The binder, a nanobody, covers a helical surface on a bacterial ferritin/DPS domain-containing protein. Glutamates cluster on one part of this surface, beside a strip of leucine, isoleucine and methionine side chains, and the target's N-terminal stretch runs along its edge. All structures and effects on binding described here are computed, and none has been measured.

Target sequence: MKPIACDLPYPMLDNLVADVRTGQILSFAYATVNGELTAVLQYAYQNFLLQTADEQTAEILMGISMTEMHHFKLLGTTMYKLGVTPTVTQRPGGNVPYNSGCVSQSTNIQKMLMDDLKSELNAIAEYKKMLMVMRNEQVEALVERIILDEQLHVETLKQLMTSAKSN

Starting nanobody: QVKLQQSGGGLVQPGGSLRLSCAASESPPGLNRMGWYRQAPGNQRELVATIIGFIIEIYADSVKGRFTISRDNAKNTVYLQMNNLEPGDTAVYYCNLRIYNPNGKYTHYWGQGTQVTVSS

The two are predicted to dock like this:
């Protein structure tokens, strides 16, 4: 089972200095409703449901989940290096814990793929907003690298949606 | 080192169009982005448009819907199509290439600048 990711290395951010503002910006993609944690769980759930009904689709969705887990790790690690504790909350700086209400749990494959595509497009839009306001080039490189994976996911989902219609 | 050669620009009436080009002397390695900044007299240099991964386009709000960035891999060239030009678009336009180095440092390359003047 292979992660669905672009063939480029992720930036190594070993020499980051504290930058709480940048860490707070990143937190909008971490464990919010449309963040990386939701993506991890949503794609994994879909894999579990589709393993016998559509094994090829199930494997691809798990490959995406693995990439989203890597993004979640990169964001959490980077937030902590920047001085922001990566608590698992739905809102940046808030007290609302993450819960399963964030995750689309459809049992219909066409609805699954539509929800996934919408979520990926929303993630890309959020990362673009970050790049417009972020003033930390080291962290910008991380966001630039992640958004390439999200675009690959959009393309992958569109292909899956075409195949699902034929069935 | 990578050299950026710009072409295009000039004088145009309001509502007109121009296309800027920026050719890189070699294919940029790894994670990189290319785009344009502009600087009017007395102002700071500002982002106009940038492209990541040949498909992720980011535009300043002031140019959305009027400008389009694109990239040709075979020619190592990035283009800025500028439509419905306004006097406020008058500036020197600079091509920028930003390359991420694995040691966490960035290298910026800049083109020589191209004057764009929008006046009646």
């Amino acid at each position: 089972m292979k992660p669905i990711a672009c063939d480029l290395p992720y930036p190594m951010l070993d020499n980051l200095v504290a930058d709480v503002r940048t860490g707070q910006i990143l937190s909008f993609a971490y464990a919010t409703v449309n963040g990386e944690l939701t993506a991890v769980l949503q794609y994994a759930y879909q894999n579990f449901l589709l393993q016998t009904a559509d094994e090829q689709t199930a494997e691809i969705l798990m490959g995406i989940s693995m990439t989203e887990m890597h993004h979640f790790k990169l964001l959490g690690t980077t937030m902590y290096k920047l001085g922001v504790t990566p608590t698992v909350t739905q809102r940046p700086g808030g007290n609302v814990p993450y819960n399963s209400g964030c995750v689309s749990q459809s049992t219909n494959i066409q609805k699954m793929l539509m929800d996934d595509l919408k979520s990926e497009l929303n993630a890309i839009a959020e990362y673009k907003k970050m790049l417009m306001v972020m003033r930390n080039e080291q962290v910008e490189a991380l966001v630039e690298r992640i958004i390439l994976d999200e675009q690959l996911h959009v393309e992958t989902l569109k292909q899956l949606m075409t195949s699902a219609k034929s069935n | 080192q990578v050299k950026l050669q710009q072409s295009g620009g000039g004088l145009v009436q309001p509502g007109g169009s121009l296309r800027l080009s920026c050719a890189a002397s070699e294919s940029p390695p790894g994670l990189n982005r290319m785009g344009w900044y502009r600087q009017a007299p007395g102002n700071q240099r500002e982002l106009v448009a940038t492209i990541i991964g040949f498909i992720i386009e980011i535009y300043a709000d002031s140019v959305k819907g009027r400008f389009t960035i694109s990239r040709d891999n075979a020619k190592n060239t990035v283009y800025l199509q500028m439509n419905n030009l306004e006097p406020g678009d008058t500036a020197v336009y600079y091509c920028n290439l930003r390359i991420y180095n694995p040691n966490g440092k960035y290298t910026h390359y800049w083109g020589q600048g191209t004057q764009v003047t929008v006046s009646s």

Residues are numbered sequentially along each chain, not by an antibody scheme. At the start, the binder's Arg33 and Arg98 both form salt bridges with the target's Glu140 and Glu144, and Arg98 also pairs with Glu137. The binder's CDR2 lies along the target from Lys128 to Gln151, while framework Leu47 rests on the target's Met132. Every mutation is in the binder, and each variant is built on and compared with the best design so far.

Arg33Gln/Tyr106Asn is expected to hurt badly. Arg33, in CDR1, loses the charge that pairs it with two glutamates, and Tyr106, in CDR3, loses the ring that lies against the target's Glu137, Gln138 and Ala141. The variant cannot be placed reliably on the target, and neither mutation can be singled out as the cause.

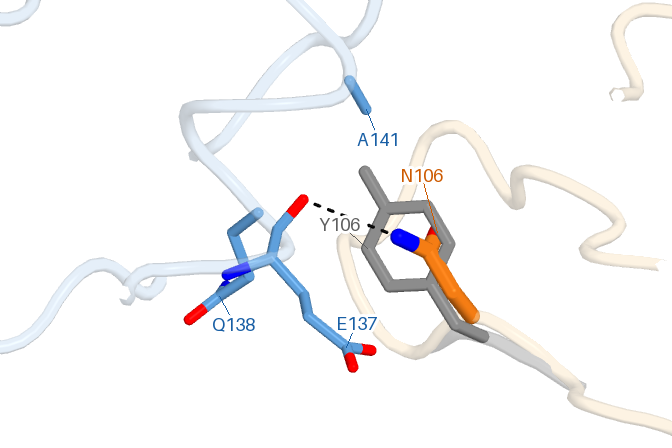
Tyr106Asn beside the target's Glu137, Gln138 and Ala141, with the old side chain gray, the new one orange and target residues blue. Here and below, any dashes link polar atoms that lie close in one sampled model; the discussion ignores those that don't recur across predictions.

A large loss is expected from Ile52Asp/His108Glu. In the starting design, Ile52 in CDR2 leans on the target's Glu144, and His108 in CDR3 hydrogen-bonds to the target's Glu137. Both replacements bring negative charge toward glutamates, so repulsion may be why no dependable binding arrangement emerges.

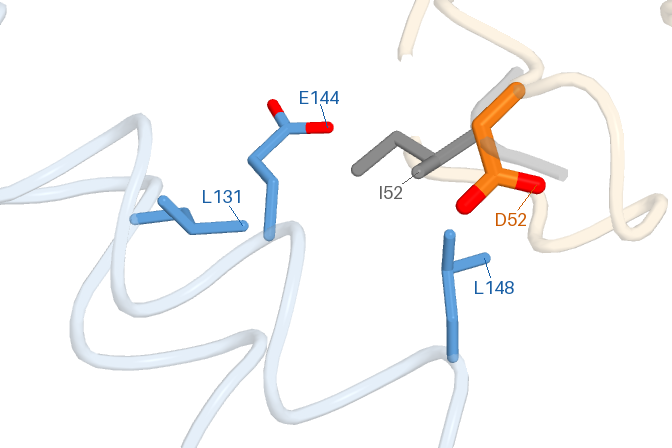
Ile52Asp with the target's Leu131, Glu144 and Leu148.

Leu31Ala/Ile56Thr is also expected to hurt severely. Leu31 in CDR1 touches the target's Glu144, and Ile56 in CDR2 covers the target's Ile147 and Gln151. Alanine shortens one side chain and threonine makes the other polar. The lost nonpolar surface could explain why the binder's position becomes uncertain.

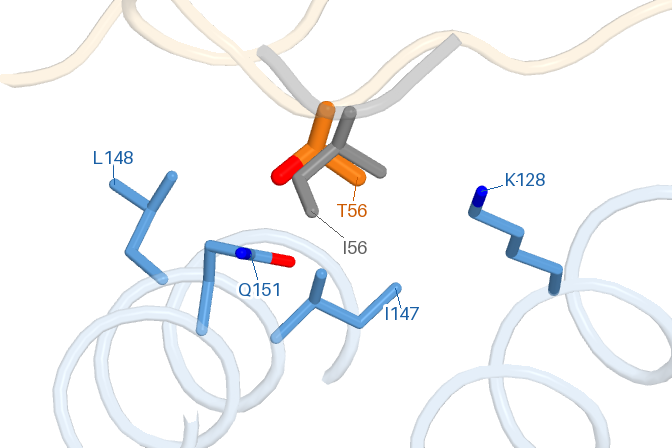
Ile56Thr with the target's Lys128, Ile147, Leu148 and Gln151.

Tyr100Phe/Tyr106Phe, which removes two hydroxyls from CDR3, is expected to hurt. Phe106 keeps the tyrosine's contacts. Phe100 still touches the target's Pro11, but loses Ala141 and the hydrogen bond to the Met12 backbone, and the binder's Leu31 leaves Glu144. The contacts point toward position 100, although the paired change cannot establish that.

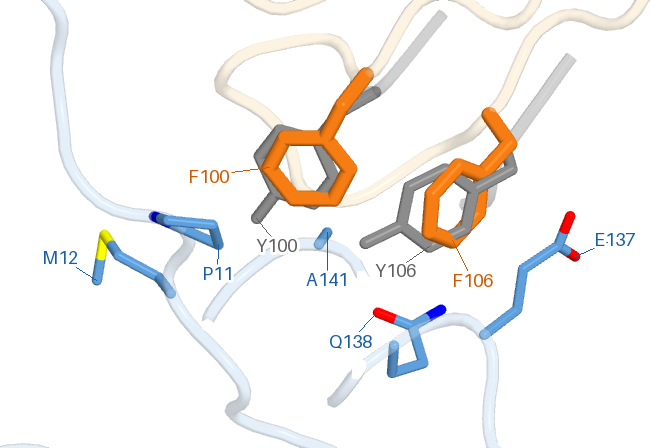
Tyr100Phe/Tyr106Phe with the target's Pro11, Met12, Glu137, Gln138 and Ala141.

Tyr106Val is expected to help. Valine keeps only the contact with the target's Glu137, giving up Gln138 and Ala141. Meanwhile the binder's Tyr100 leaves Pro11 and Met12 to lie against Glu144 and hydrogen-bond to it, and Ile56 reaches the target's Lys128. The smaller side chain may let CDR3 settle more favorably. This variant becomes the best design so far.

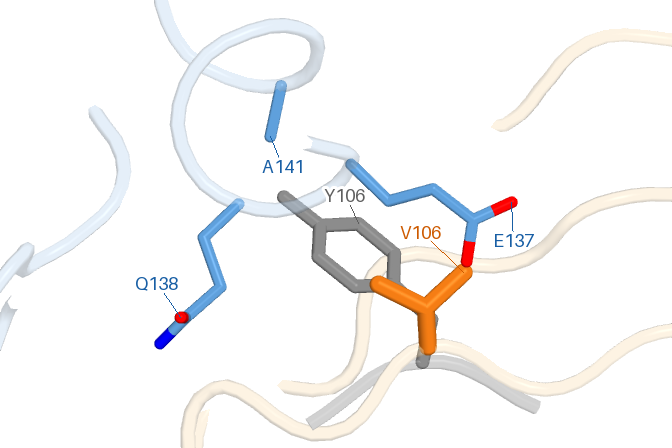
Tyr106Val with the target's Glu137, Gln138 and Ala141.

Conservative in chemistry, Ile55Val/Ile56Leu in CDR2 is expected to hurt greatly. Ile55 rests on the target's Gln151, which the shorter valine only grazes. Leu56 keeps Lys128 but trades Gln151 for Ile147. Both positions thus loosen their hold on Gln151, and leucine, which branches farther from the backbone than isoleucine, may fit this spot poorly.

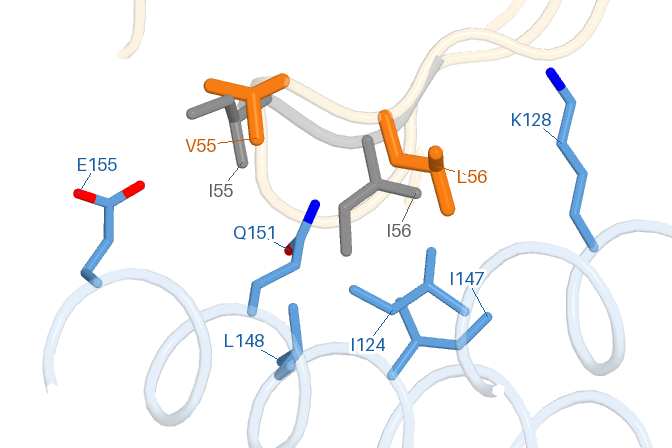
Ile55Val/Ile56Leu with target residues including Lys128, Ile147, Leu148 and Gln151.

Gly53Gln/Ile58Val, also in CDR2, is expected to help. Glycine hardly reaches the target's Leu148, whereas glutamine has a side chain to lay against it. Val58 keeps the target's Lys128 and Met132 but lets go of Leu131. Elsewhere, the binder's Gly104 gains a backbone hydrogen bond to Gln138, while Ile55 leaves Gln151 and Ile56 leaves Lys128. Covering Leu148 is a plausible source of the gain, but neither mutation is tested alone. Both are carried forward.

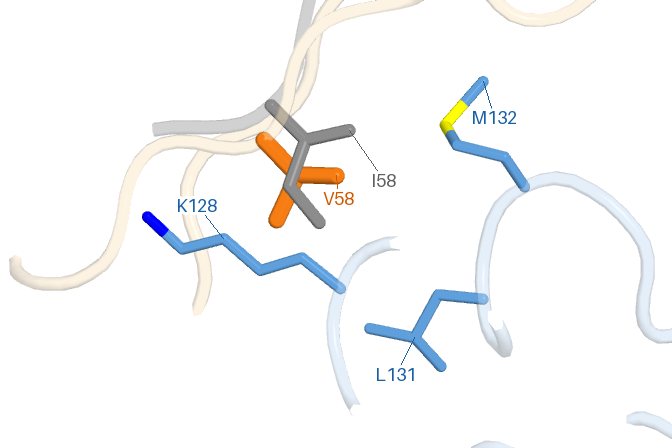
Ile58Val with the target's Lys128, Leu131 and Met132.

Pro102Ser/Lys105Arg, at the tip of CDR3, is expected to hurt. Proline and serine alike only brush the target's Met12, and neither side chain at 105 makes a lasting contact. The contacts do not explain the loss, though removing proline might leave the loop too flexible.

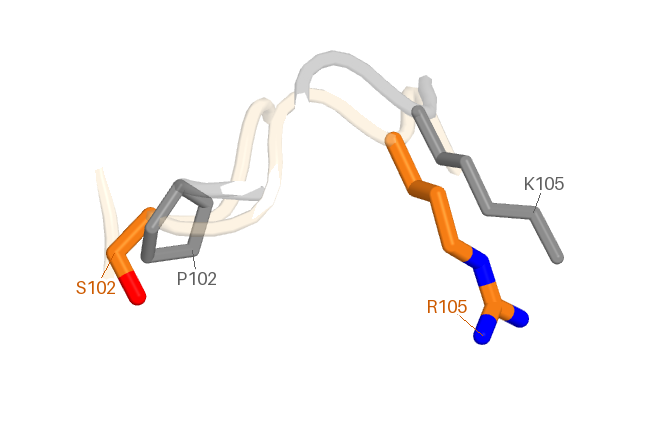
Pro102Ser/Lys105Arg, with no target residue near enough to be drawn.

Gly104Asn is expected to make little difference. The backbone hydrogen bond from this CDR3 glycine to the target's Gln138 gives way to one between asparagine and the target's Met12 backbone. The exchange appears about even, and glycine stays.

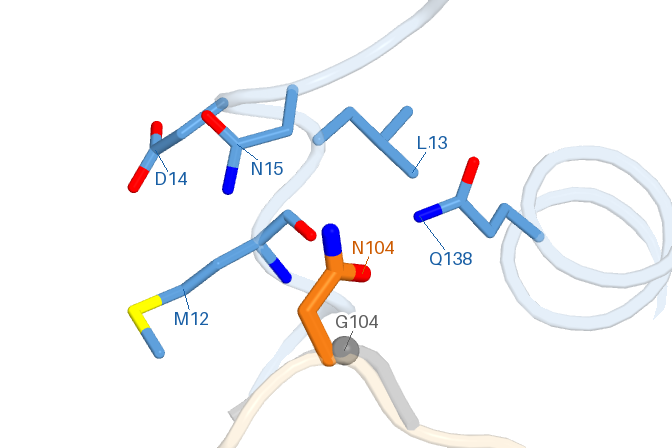
Gly104Asn with target residues including Met12, Asp14, Asn15 and Gln138.

With Leu31Thr/Ile52Phe, the expected harm is large. In the best design so far, Leu31 sits against the target's Leu8 and Ala141, and Ile52 against Glu144. Threonine offers less nonpolar surface, and a phenylalanine ring may crowd the helix. Either could account for the lack of a convincing modelled complex.

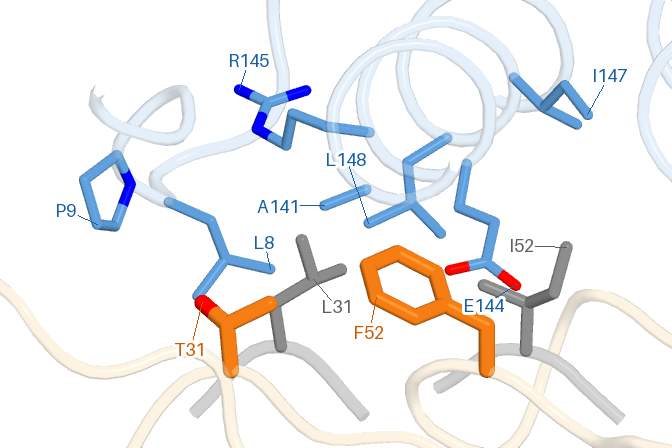
Leu31Thr/Ile52Phe with target residues including Leu8, Ala141, Glu144 and Leu148.

Ile56Val/Lys105Tyr is expected to help. Val56 covers the target's Ile147 and Gln151 as isoleucine does, and Tyr105, like lysine, has no stable partner on the target. The binder's Ile52 gains Leu148, while Val58 loses Met132 and Gly104 loses its bond to Gln138. Valine keeps isoleucine's branching and nonpolar character with less bulk, which may let CDR2 seat better, but the credit cannot be divided. The pair joins the best design so far.

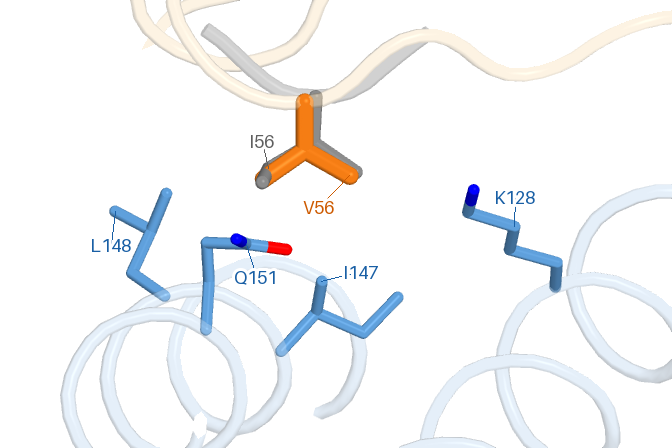
Ile56Val with the target's Lys128, Ile147, Leu148 and Gln151.

Ile52Ala/Val56Pro is expected to hurt heavily. Ile52 spans the target's Glu144, Ile147 and Leu148, and Val56 covers Ile147 and Gln151, but neither replacement stays in touch with the target. The binder shifts, with Leu47 leaving Met132 and Leu31 moving from Ala141 to Leu8, Glu144 and Leu148. Alanine is probably too short, and proline may distort CDR2.

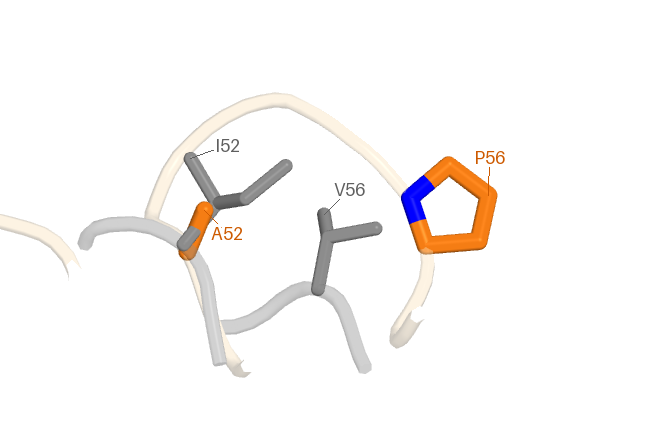
Ile52Ala/Val56Pro, with the old binder laid onto the new pose and no target residue near enough to be drawn.

Leu31Phe/Tyr100Leu is expected to do serious harm. Phe31 adds the target's Glu144 and Leu148 to leucine's contacts with Ala141 and Arg145. Leu100 keeps Ala141 and reaches Pro11, but loses Glu144 and the hydrogen bond to it. The binder's Arg33 loses its salt bridge to Glu140, and Arg98 trades Glu137 for Glu144. The bulkier ring may disturb the fit around the glutamates, so extra contact need not be a gain.

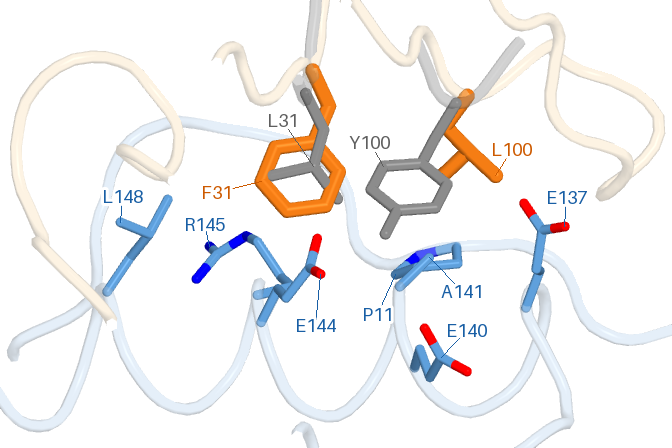
Leu31Phe/Tyr100Leu with target residues including Pro11, Glu140, Ala141, Glu144 and Leu148.

No real change is expected from Asn103Arg. The CDR3 asparagine has no consistent contact, and arginine only skims the target's Met12, without forming a salt bridge. Asparagine is retained.

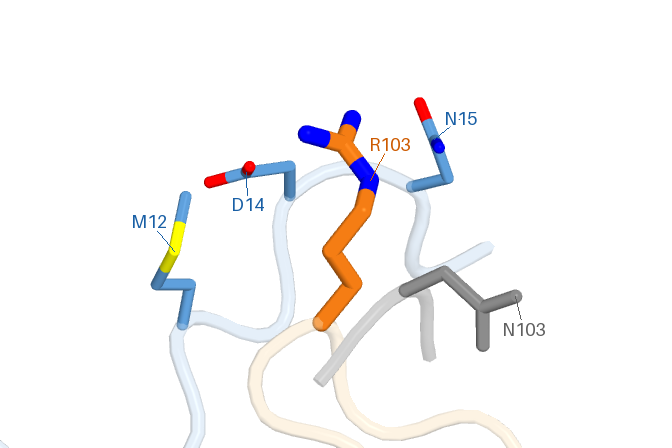
Asn103Arg with the target's Met12, Asp14 and Asn15.

Arg33Gln/Tyr100Ile is expected to leave binding about the same. Gln33 rests on the target's Glu144 without arginine's salt bridges. Ile100 loses Glu144 and its hydrogen bond, but lies against Pro9, Pro11 and Ala141. The binder's Leu31 moves from Ala141 to Leu8 and Leu148, and Leu47 gains Leu131. New nonpolar contacts may offset the lost polar ones, so neither Arg33 nor Tyr100 appears indispensable. The pair is not kept.

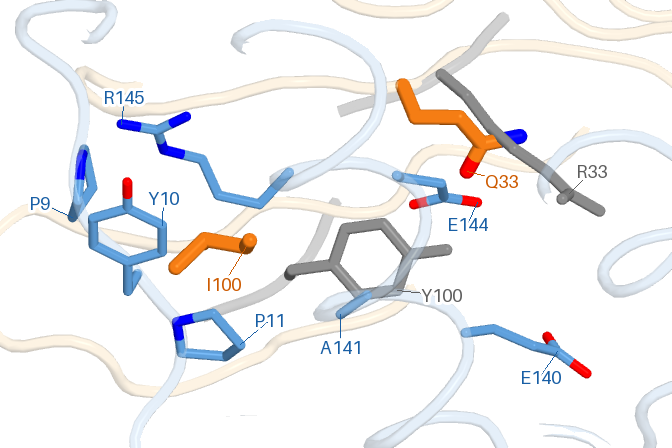
Arg33Gln/Tyr100Ile with target residues including Pro9, Pro11, Glu140, Ala141 and Glu144.

The best design overall carries Gly53Gln/Ile56Val/Ile58Val/Lys105Tyr/Tyr106Val. It is predicted to bind far better than the starting nanobody, and its interface is modelled with confidence.

Final nanobody: QVKLQQSGGGLVQPGGSLRLSCAASESPPGLNRMGWYRQAPGNQRELVATIIQFIVEVYADSVKGRFTISRDNAKNTVYLQMNNLEPGDTAVYYCNLRIYNPNGYVTHYWGQGTQVTVSS

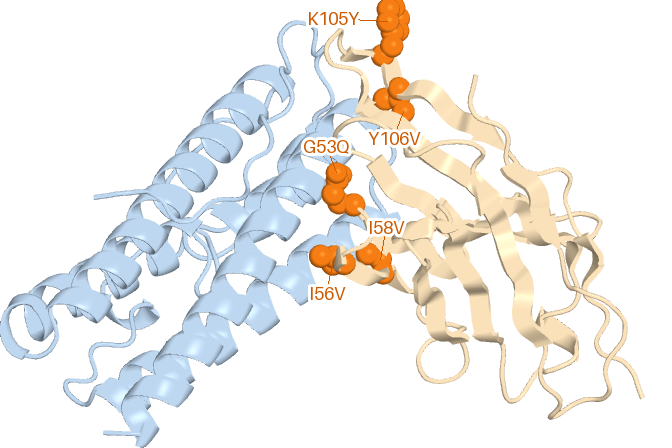
The whole final complex, with the target pale blue, the binder pale orange and side chains that differ from the start shown as orange spheres.

Against this target, the predictions favor positive charges and hydrogen-bond donors facing the glutamates. The binder's Arg98 pairs with Glu137 and Glu140, Arg33 pairs with Glu140 and Glu144, His108 bonds to Glu137, and Tyr100 bonds to Glu144. Arg33 and Tyr100 can be traded together for glutamine and isoleucine, though without gain. At binder position 106, valine is favored over tyrosine, the only improvement traced to a single mutation.

Along the nonpolar strip, the predictions favor branched side chains of moderate size. The binder's Ile52 covers the target's Glu144, Ile147 and Leu148, Val56 covers Ile147 and Gln151, and Leu31 sits on Ala141 and Arg145. Gln53 reaches Leu8 and Leu148. At the other end, Leu47 rests on Met132, while Val58 and the Glu57 backbone hold Lys128.

The predictions weigh against acidic side chains near the glutamates, making positions 31 or 52 smaller, more polar or aromatic, and placing threonine, leucine or proline at 56. These cautions all come from paired mutations, so they are less certain for any one position. Single changes at 103 and 104 offer little, and Pro102 is probably best left in place.